Client: An exposed phenylalanine marks this site on the target, the eukaryotic AP complex subunit sigma.

The target sequence: MRFMLLFSRQGKLRLQKWFTSMSDREKKKIIRDMTTMVLARQPRSCNFMQWKDLKIVYKRYASLYFCLGVESQENELLALEIIHRYVELLDKYFGNVCELDIIFNFEKAYFILDEFSLNVSVWLMLPALPVGSWLCA

The starting 82-residue minibinder: GKESKEIKNSSKMLKFTKVLKSGDVNKIIKEIKKLQKNKSIIQQYPFVKKTLKESLKVLKKDKSKKALEKVIKSFDKAADNN

A model of the two together, with the target as the first chain:
């Protein structure tokens, strides 16, 4: 995994996590390119894109886009499951998680992602749980 | 310090979003009034100021489930535009 980005339908960044060392210039370019490319996609487009040497996996949950950049050798279906597991953790913590929870409690959302990313293989072995009504809309 | 205050304000907003999700209109009104008076919360989250004021006006006049759904949508829209 290289990065996880959360952004709104208007392209406003809500959360960023970088799993590899990058310059601020590289981070800004990635953010701009991801928001531009993902938001330009047709609503029924597949959840996978190519960007340079990376696989880009994204999914929209109501008003939020979850965008995960992974290495070309990584499994993009597994990356999509990683996104869903993170959303399940957010929903478990916040209860019927919504964008307001992320905006008001950015530091907690980041902490959950940080903890999740340290143990992702363990989280993937757990049964999938239904998410709240906000994310199912 | 400043970071401690921001964390306390975030916890107050977690309480507010849980109260919104509860659907208890009278409790929601009480929480909106508290947030409007908290200068540090409004300073930290300026985008909610207008929506708090408008939502309070709506819920004081109409405590129906439909009015509450409109209020919840207005907060979602304010967040989406921030």
């Amino acid at each position: 995994m290289r990065f996880m980005l959360l952004f709104s339908r208007q392209g406003k960044l809500r959360l960023q996590k970088w799993f590899t060392s990058m310059s601020d210039r590289e981070k800004k370019k990635i953010i701009r390119d991801m928001t531009t490319m993902v938001l330009a996609r047709q609503p029924r487009s597949c959840n996978f894109m190519q960007w340079k040497d990376l696989k880009i996996v994204y999914k929209r949950y109501a008003s939020l886009y979850f965008c995960l950049g992974v290495e070309s050798q990584e499994n993009e279906l597994l990356a999509l499951e990683i996104i869903h597991r993170y959303v399940e953790l957010l929903d478990k913590y916040f209860g019927n998680v919504c964008e307001l929870d992320i905006i008001f409690n950015f530091e907690k959302a980041y902490f959950i992602l940080d903890e999740f990313s340290l143990n992702v293989s363990v989280w993937l072995m757990l049964p999938a749980l239904p998410v709240g009504s906000w994310l199912c809309a | 310090g400043k970071e401690s205050k921001e964390i306390k304000n975030s916890s107050k907003m977690l309480k507010f979003t849980k109260v919104l999700k509860s659907g208890d209109v009278n409790k929601i009104i009480k929480e909106i009034k508290k947030l409007q008076k908290n200068k540090s919360i409004i300073q930290q989250y300026p985008f909610v100021k207008k929506t708090l004021k408008e939502s309070l006006k709506v819920l004081k006049k109409d405590k129906s489930k439909k009015a509450l759904e409109k209020v919840i949508k207005s907060f979602d829209k304010a967040a989406d535009n921030n």

How do they meet?

Consultant: Every structure and outcome here is a computational prediction, not a laboratory measurement. That phenylalanine, target F104, is surrounded by binder M13, T17, Y45, F47 and V48. Nearby, binder T17 and K21 engage target D101. Each trial is compared with the parent sequence, meaning the best design so far.

Client: Is the K21->H variant worse at binding than the parent sequence?

Consultant: Yes, it is predicted to be far worse. In the binder's first helix, K21 forms a salt bridge with target D101 and hydrogen-bonds to the backbone of F94, G95 and N96. Histidine, shorter and mostly neutral, probably cannot replace that network, and no reliable binding mode emerges.

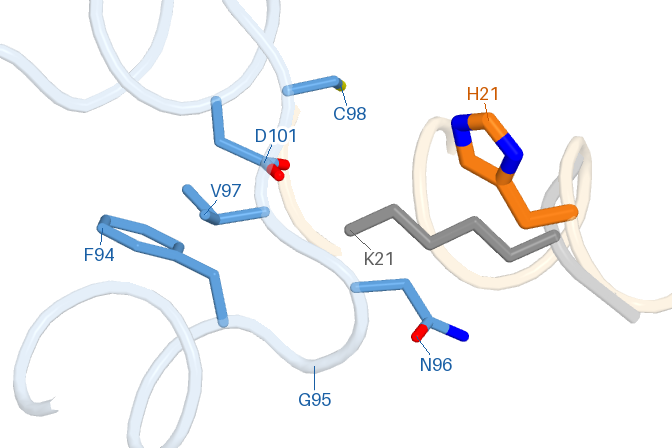
K21->H laid onto the parent's pose, with the old side chain gray, the new one orange, and target F94 through C98 and D101 blue. These views use one predicted model apiece and draw its polar contacts as dashes; the description keeps to bonds found in a majority of the models.

Client: Does K21->L make this binder stickier?

Consultant: No, far less sticky in the prediction, with no dependable placement. Leucine offers neither charge nor side-chain hydrogen bonds, which this polar spot seems to need.

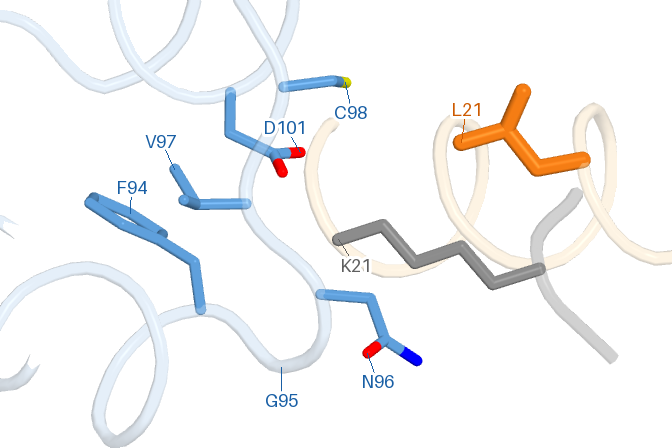
K21->L beside target F94 through C98 and D101.

Client: True or false: S10->A + F47->P would outperform the parent sequence.

Consultant: False, it is expected to underperform badly, and its docking is uncertain. In the parent, binder S10 hydrogen-bonds to the backbone of target F104, while F47 rests against I103 and F104. Alanine lacks the hydroxyl and proline may distort the fourth helix, but their effects cannot be separated.

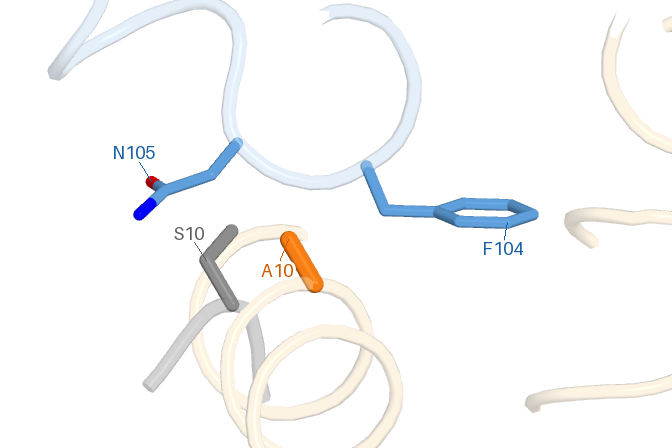
S10->A beside target F104 and N105.

Client: Is L35->V worse at binding?

Consultant: No, it is predicted to be better, and joins the parent sequence. Neither residue, in the binder's second helix, keeps contact with the target, and K21 loses its hydrogen bond to target F94. The contacts do not explain this gain.

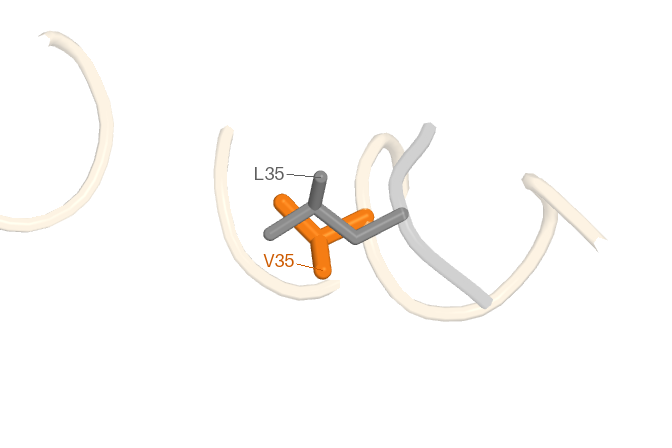
L35->V, with no target residue near enough to draw.

Client: Does T17->S make the binder stickier?

Consultant: No, it is modelled as far less sticky. Serine keeps this first-helix hydrogen bond to target D101 but loses the packing against F104. Threonine's methyl group therefore appears important, and a new hydrogen bond from binder S10 to target N105 does not compensate.

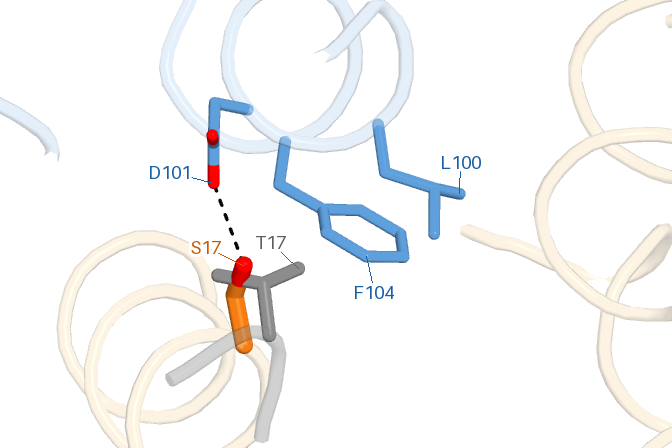
T17->S beside target L100, D101 and F104.

Client: True or false: T17->H + Y45->L would outperform the parent sequence.

Consultant: False, predicted binding falls sharply, leaving no trustworthy pose. Histidine may be too bulky where threonine meets target D101 and F104. Leucine removes the binder's loop tyrosine, which leans on F104 and hydrogen-bonds to its backbone. Either mutation could be responsible.

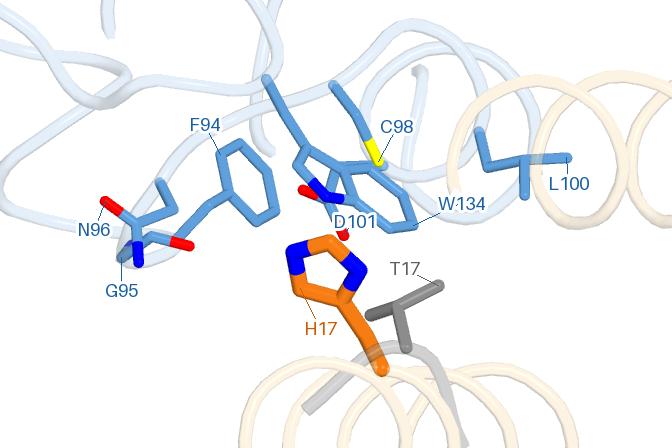
T17->H laid onto the parent's pose, near target F94, N96, L100 and D101.

Client: Is S10->V + I72->S worse at binding?

Consultant: Yes, far worse by prediction, with no settled arrangement. Valine cannot supply serine's hydrogen bond to target F104. Binder I72 has no lasting target contact, so serine there might instead weaken the fifth helix's packing within the binder. The trial isolates neither effect.

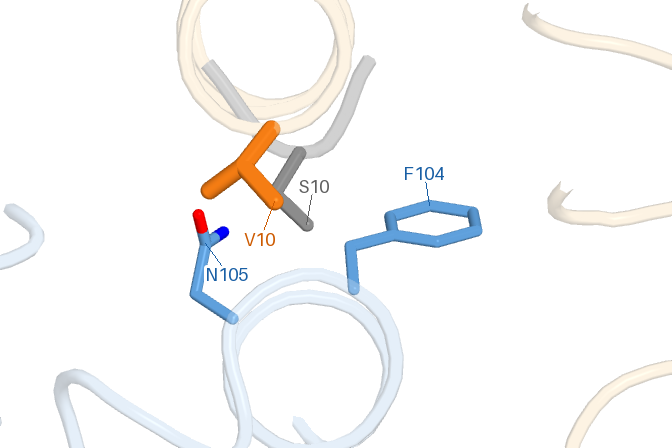
S10->V beside target F104 and N105.

Client: Does I7->R + L14->M make the binder stickier?

Consultant: Yes, it is predicted to be stickier, and both first-helix mutations carry forward. I7 only grazes target E107, whereas arginine forms a salt bridge with it. Methionine keeps leucine's contact with target F94 and also reaches Y93. Charge pairing and a longer, flexible hydrophobic chain could each contribute.

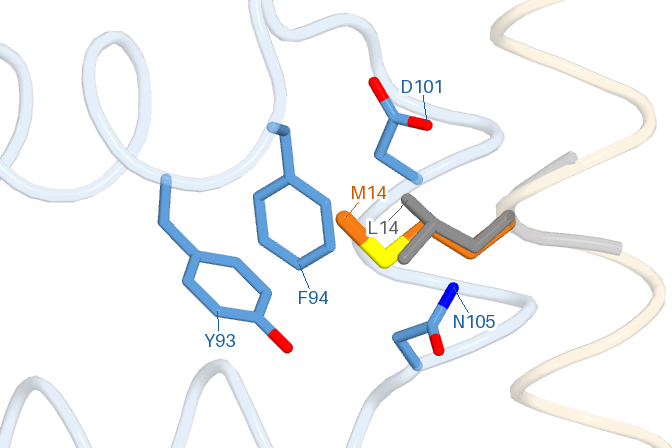
L14->M beside target Y93, F94, D101 and N105.

Client: True or false: Y45->F would outperform the parent sequence.

Consultant: True, it is expected to, and it is kept. The ring still lies against target F104, although the hydrogen bond to that backbone goes with the hydroxyl. Binder A79 also gains contact with target E99. Apparently the ring is what counts here, and the hydroxyl may not repay the cost of leaving water.

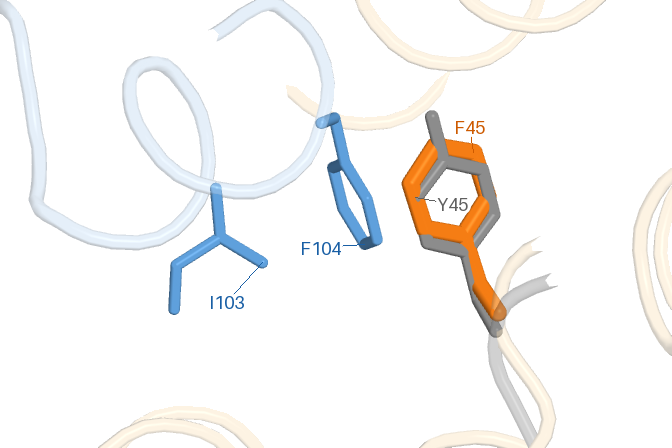
Y45->F beside target I103 and F104.

Client: Is F16->L worse at binding?

Consultant: Yes, it is computed to be worse. F16, in the first helix, just brushes target F104, and leucine holds no consistent contact. The larger ring may support neighbouring binder side chains, since so faint a contact explains little.

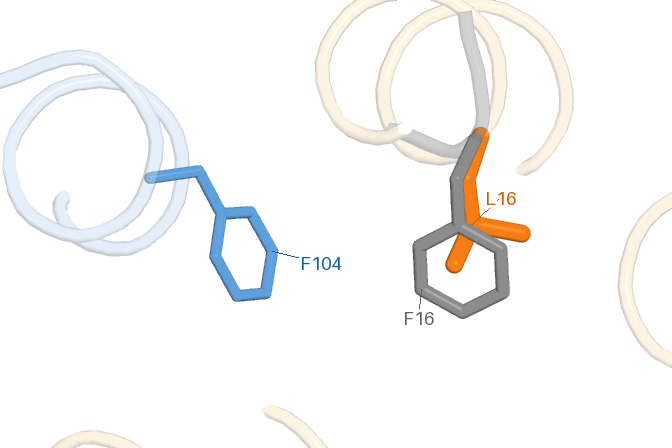
F16->L beside target F104.

Client: Does A79->G make the binder stickier?

Consultant: No, less sticky in the prediction. This fifth-helix position keeps its backbone hydrogen bond to target R14 but stops packing against E99 and L100. Binder F47 also loses touch with L100. Removing the methyl group probably leaves a gap and may loosen the helix.

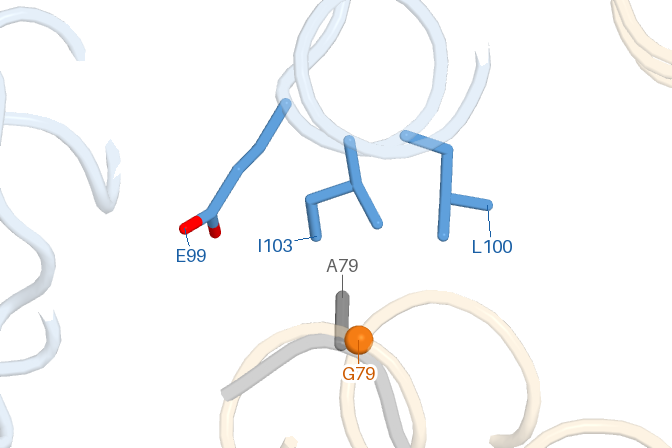
A79->G beside target E99, L100 and I103.

Client: True or false: K21->E would outperform the parent sequence.

Consultant: False, it is predicted to fall far behind, without a credible docked position. Glutamate would face target D101 with a like charge and cannot donate hydrogen bonds to the G95 and N96 backbone. Together with histidine and leucine, it suggests a need for a long, positively charged donor.

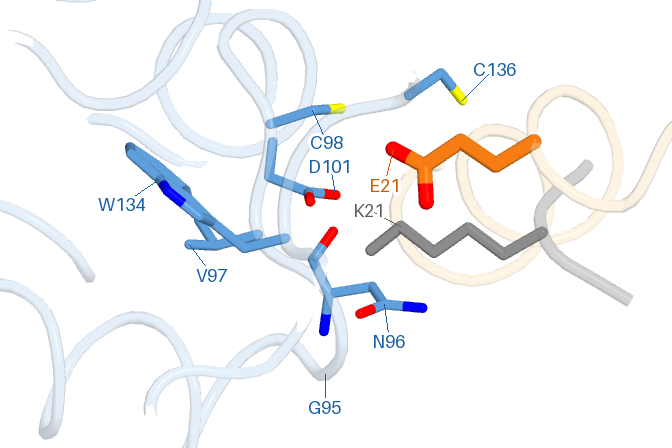
K21->E near target G95, N96, C98 and D101.

Client: Is R7->A + S10->A worse at binding?

Consultant: Yes, modelled binding is worse. The salt bridge to target E107 and the hydrogen bond to F104 disappear, though A10's backbone still bonds to N105. Binder T17 also lets go of target D101 and F104, and A79 of E99. The mutations may jointly shift how the first helix sits.

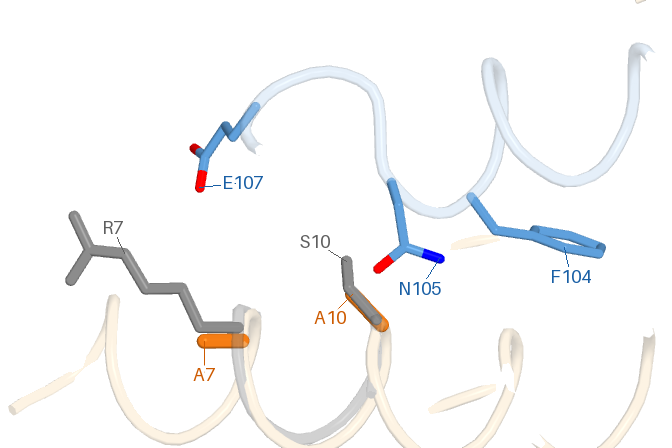
R7->A + S10->A beside target F104, N105 and E107.

Client: Does R7->F make the binder stickier?

Consultant: No, it is expected to be less sticky. Phenylalanine touches target E107 but cannot pair with its charge, and the same T17 and A79 contacts vanish. With position 7 changed alone, this supports a role for arginine's salt bridge.

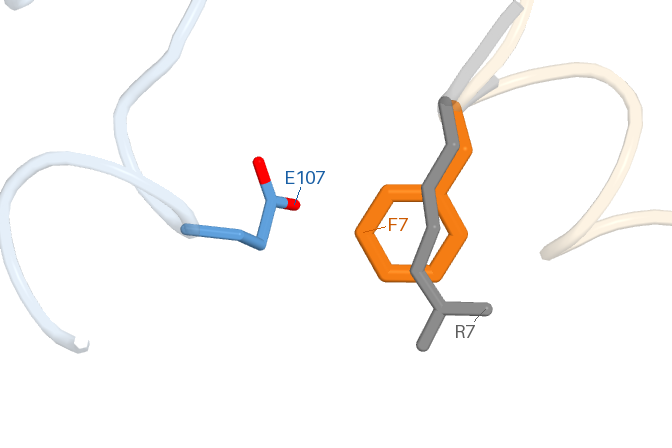
R7->F beside target E107.

Client: True or false: N82->D would outperform the parent sequence.

Consultant: False, it is predicted to underperform. The binder's terminal asparagine only skims target K12, R14 and I103. Aspartate gains a salt bridge and a backbone hydrogen bond with K12, but binder F47 loses target L100, and A79 loses E99 and L100. The new attraction may pull the binder away from more valuable packing.

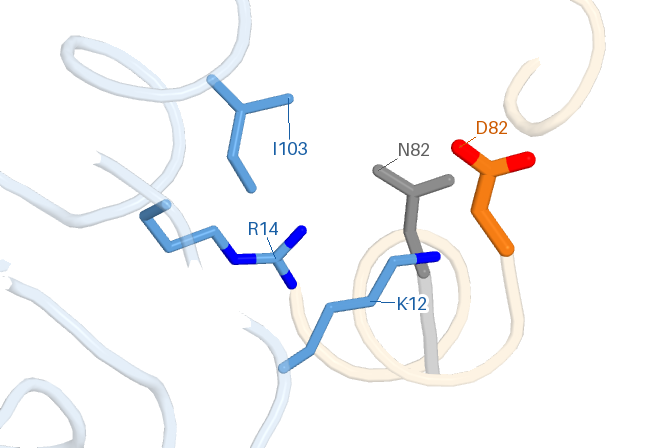
N82->D beside target K12, R14 and I103.

Client: Is F75->Y worse at binding?

Consultant: No, it is predicted to be about equivalent, so the parent sequence stays. In the fifth helix, tyrosine settles against target L100, which phenylalanine now hardly reaches, and binder N82 gains a backbone hydrogen bond to target K12. These added contacts bring no evident benefit.

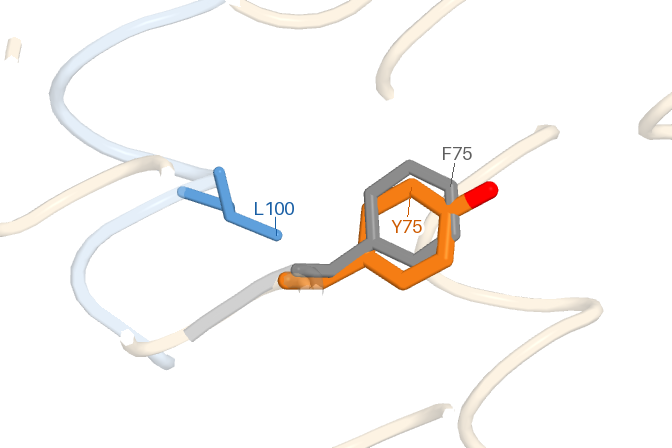
F75->Y beside target L100.

Client: Which design comes out best overall?

Consultant: The one carrying I7->R + L14->M + L35->V + Y45->F. Its predicted binding is far better than the starting design's, and its interface is modelled with confidence.

Its sequence: GKESKERKNSSKMMKFTKVLKSGDVNKIIKEIKKVQKNKSIIQQFPFVKKTLKESLKVLKKDKSKKALEKVIKSFDKAADNN

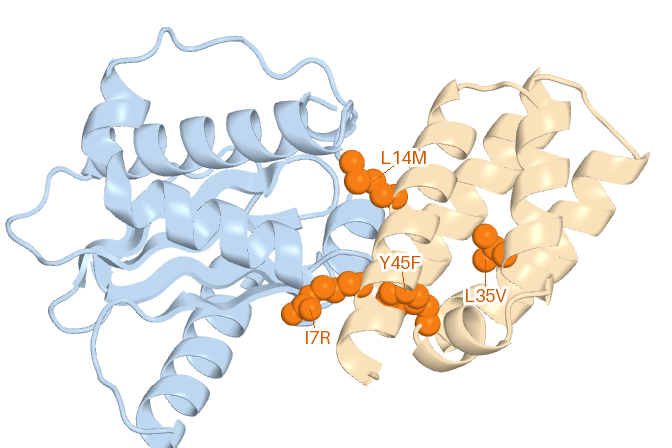
The final complex, with the target pale blue, the binder pale orange and the side chains that differ from the start as orange spheres.

Client: What does this target want from a binder?

Consultant: The predictions favor a hydrophobic cradle around target F104, built from binder M13, T17, F45, F47 and V48. Position 17 suits threonine, whose methyl can pack while its hydroxyl bonds to target D101, and position 45 prefers a ring without the hydroxyl. Beside the cradle, they favor positive side chains: binder K21 for target D101 and the adjacent loop backbone, and R7 for E107.

Supporting contacts come from binder S10 at the target's F104 backbone, M14 against Y93 and F94, and A79 against E99 and L100, though S10 and M14 are never varied alone. Binder F16 and V35 are also favored, despite little or no contact.

The predictions argue against neutral or acidic replacements for K21, trimming the methyl from T17 or A79, and adding a terminal salt bridge at the expense of packing around target L100.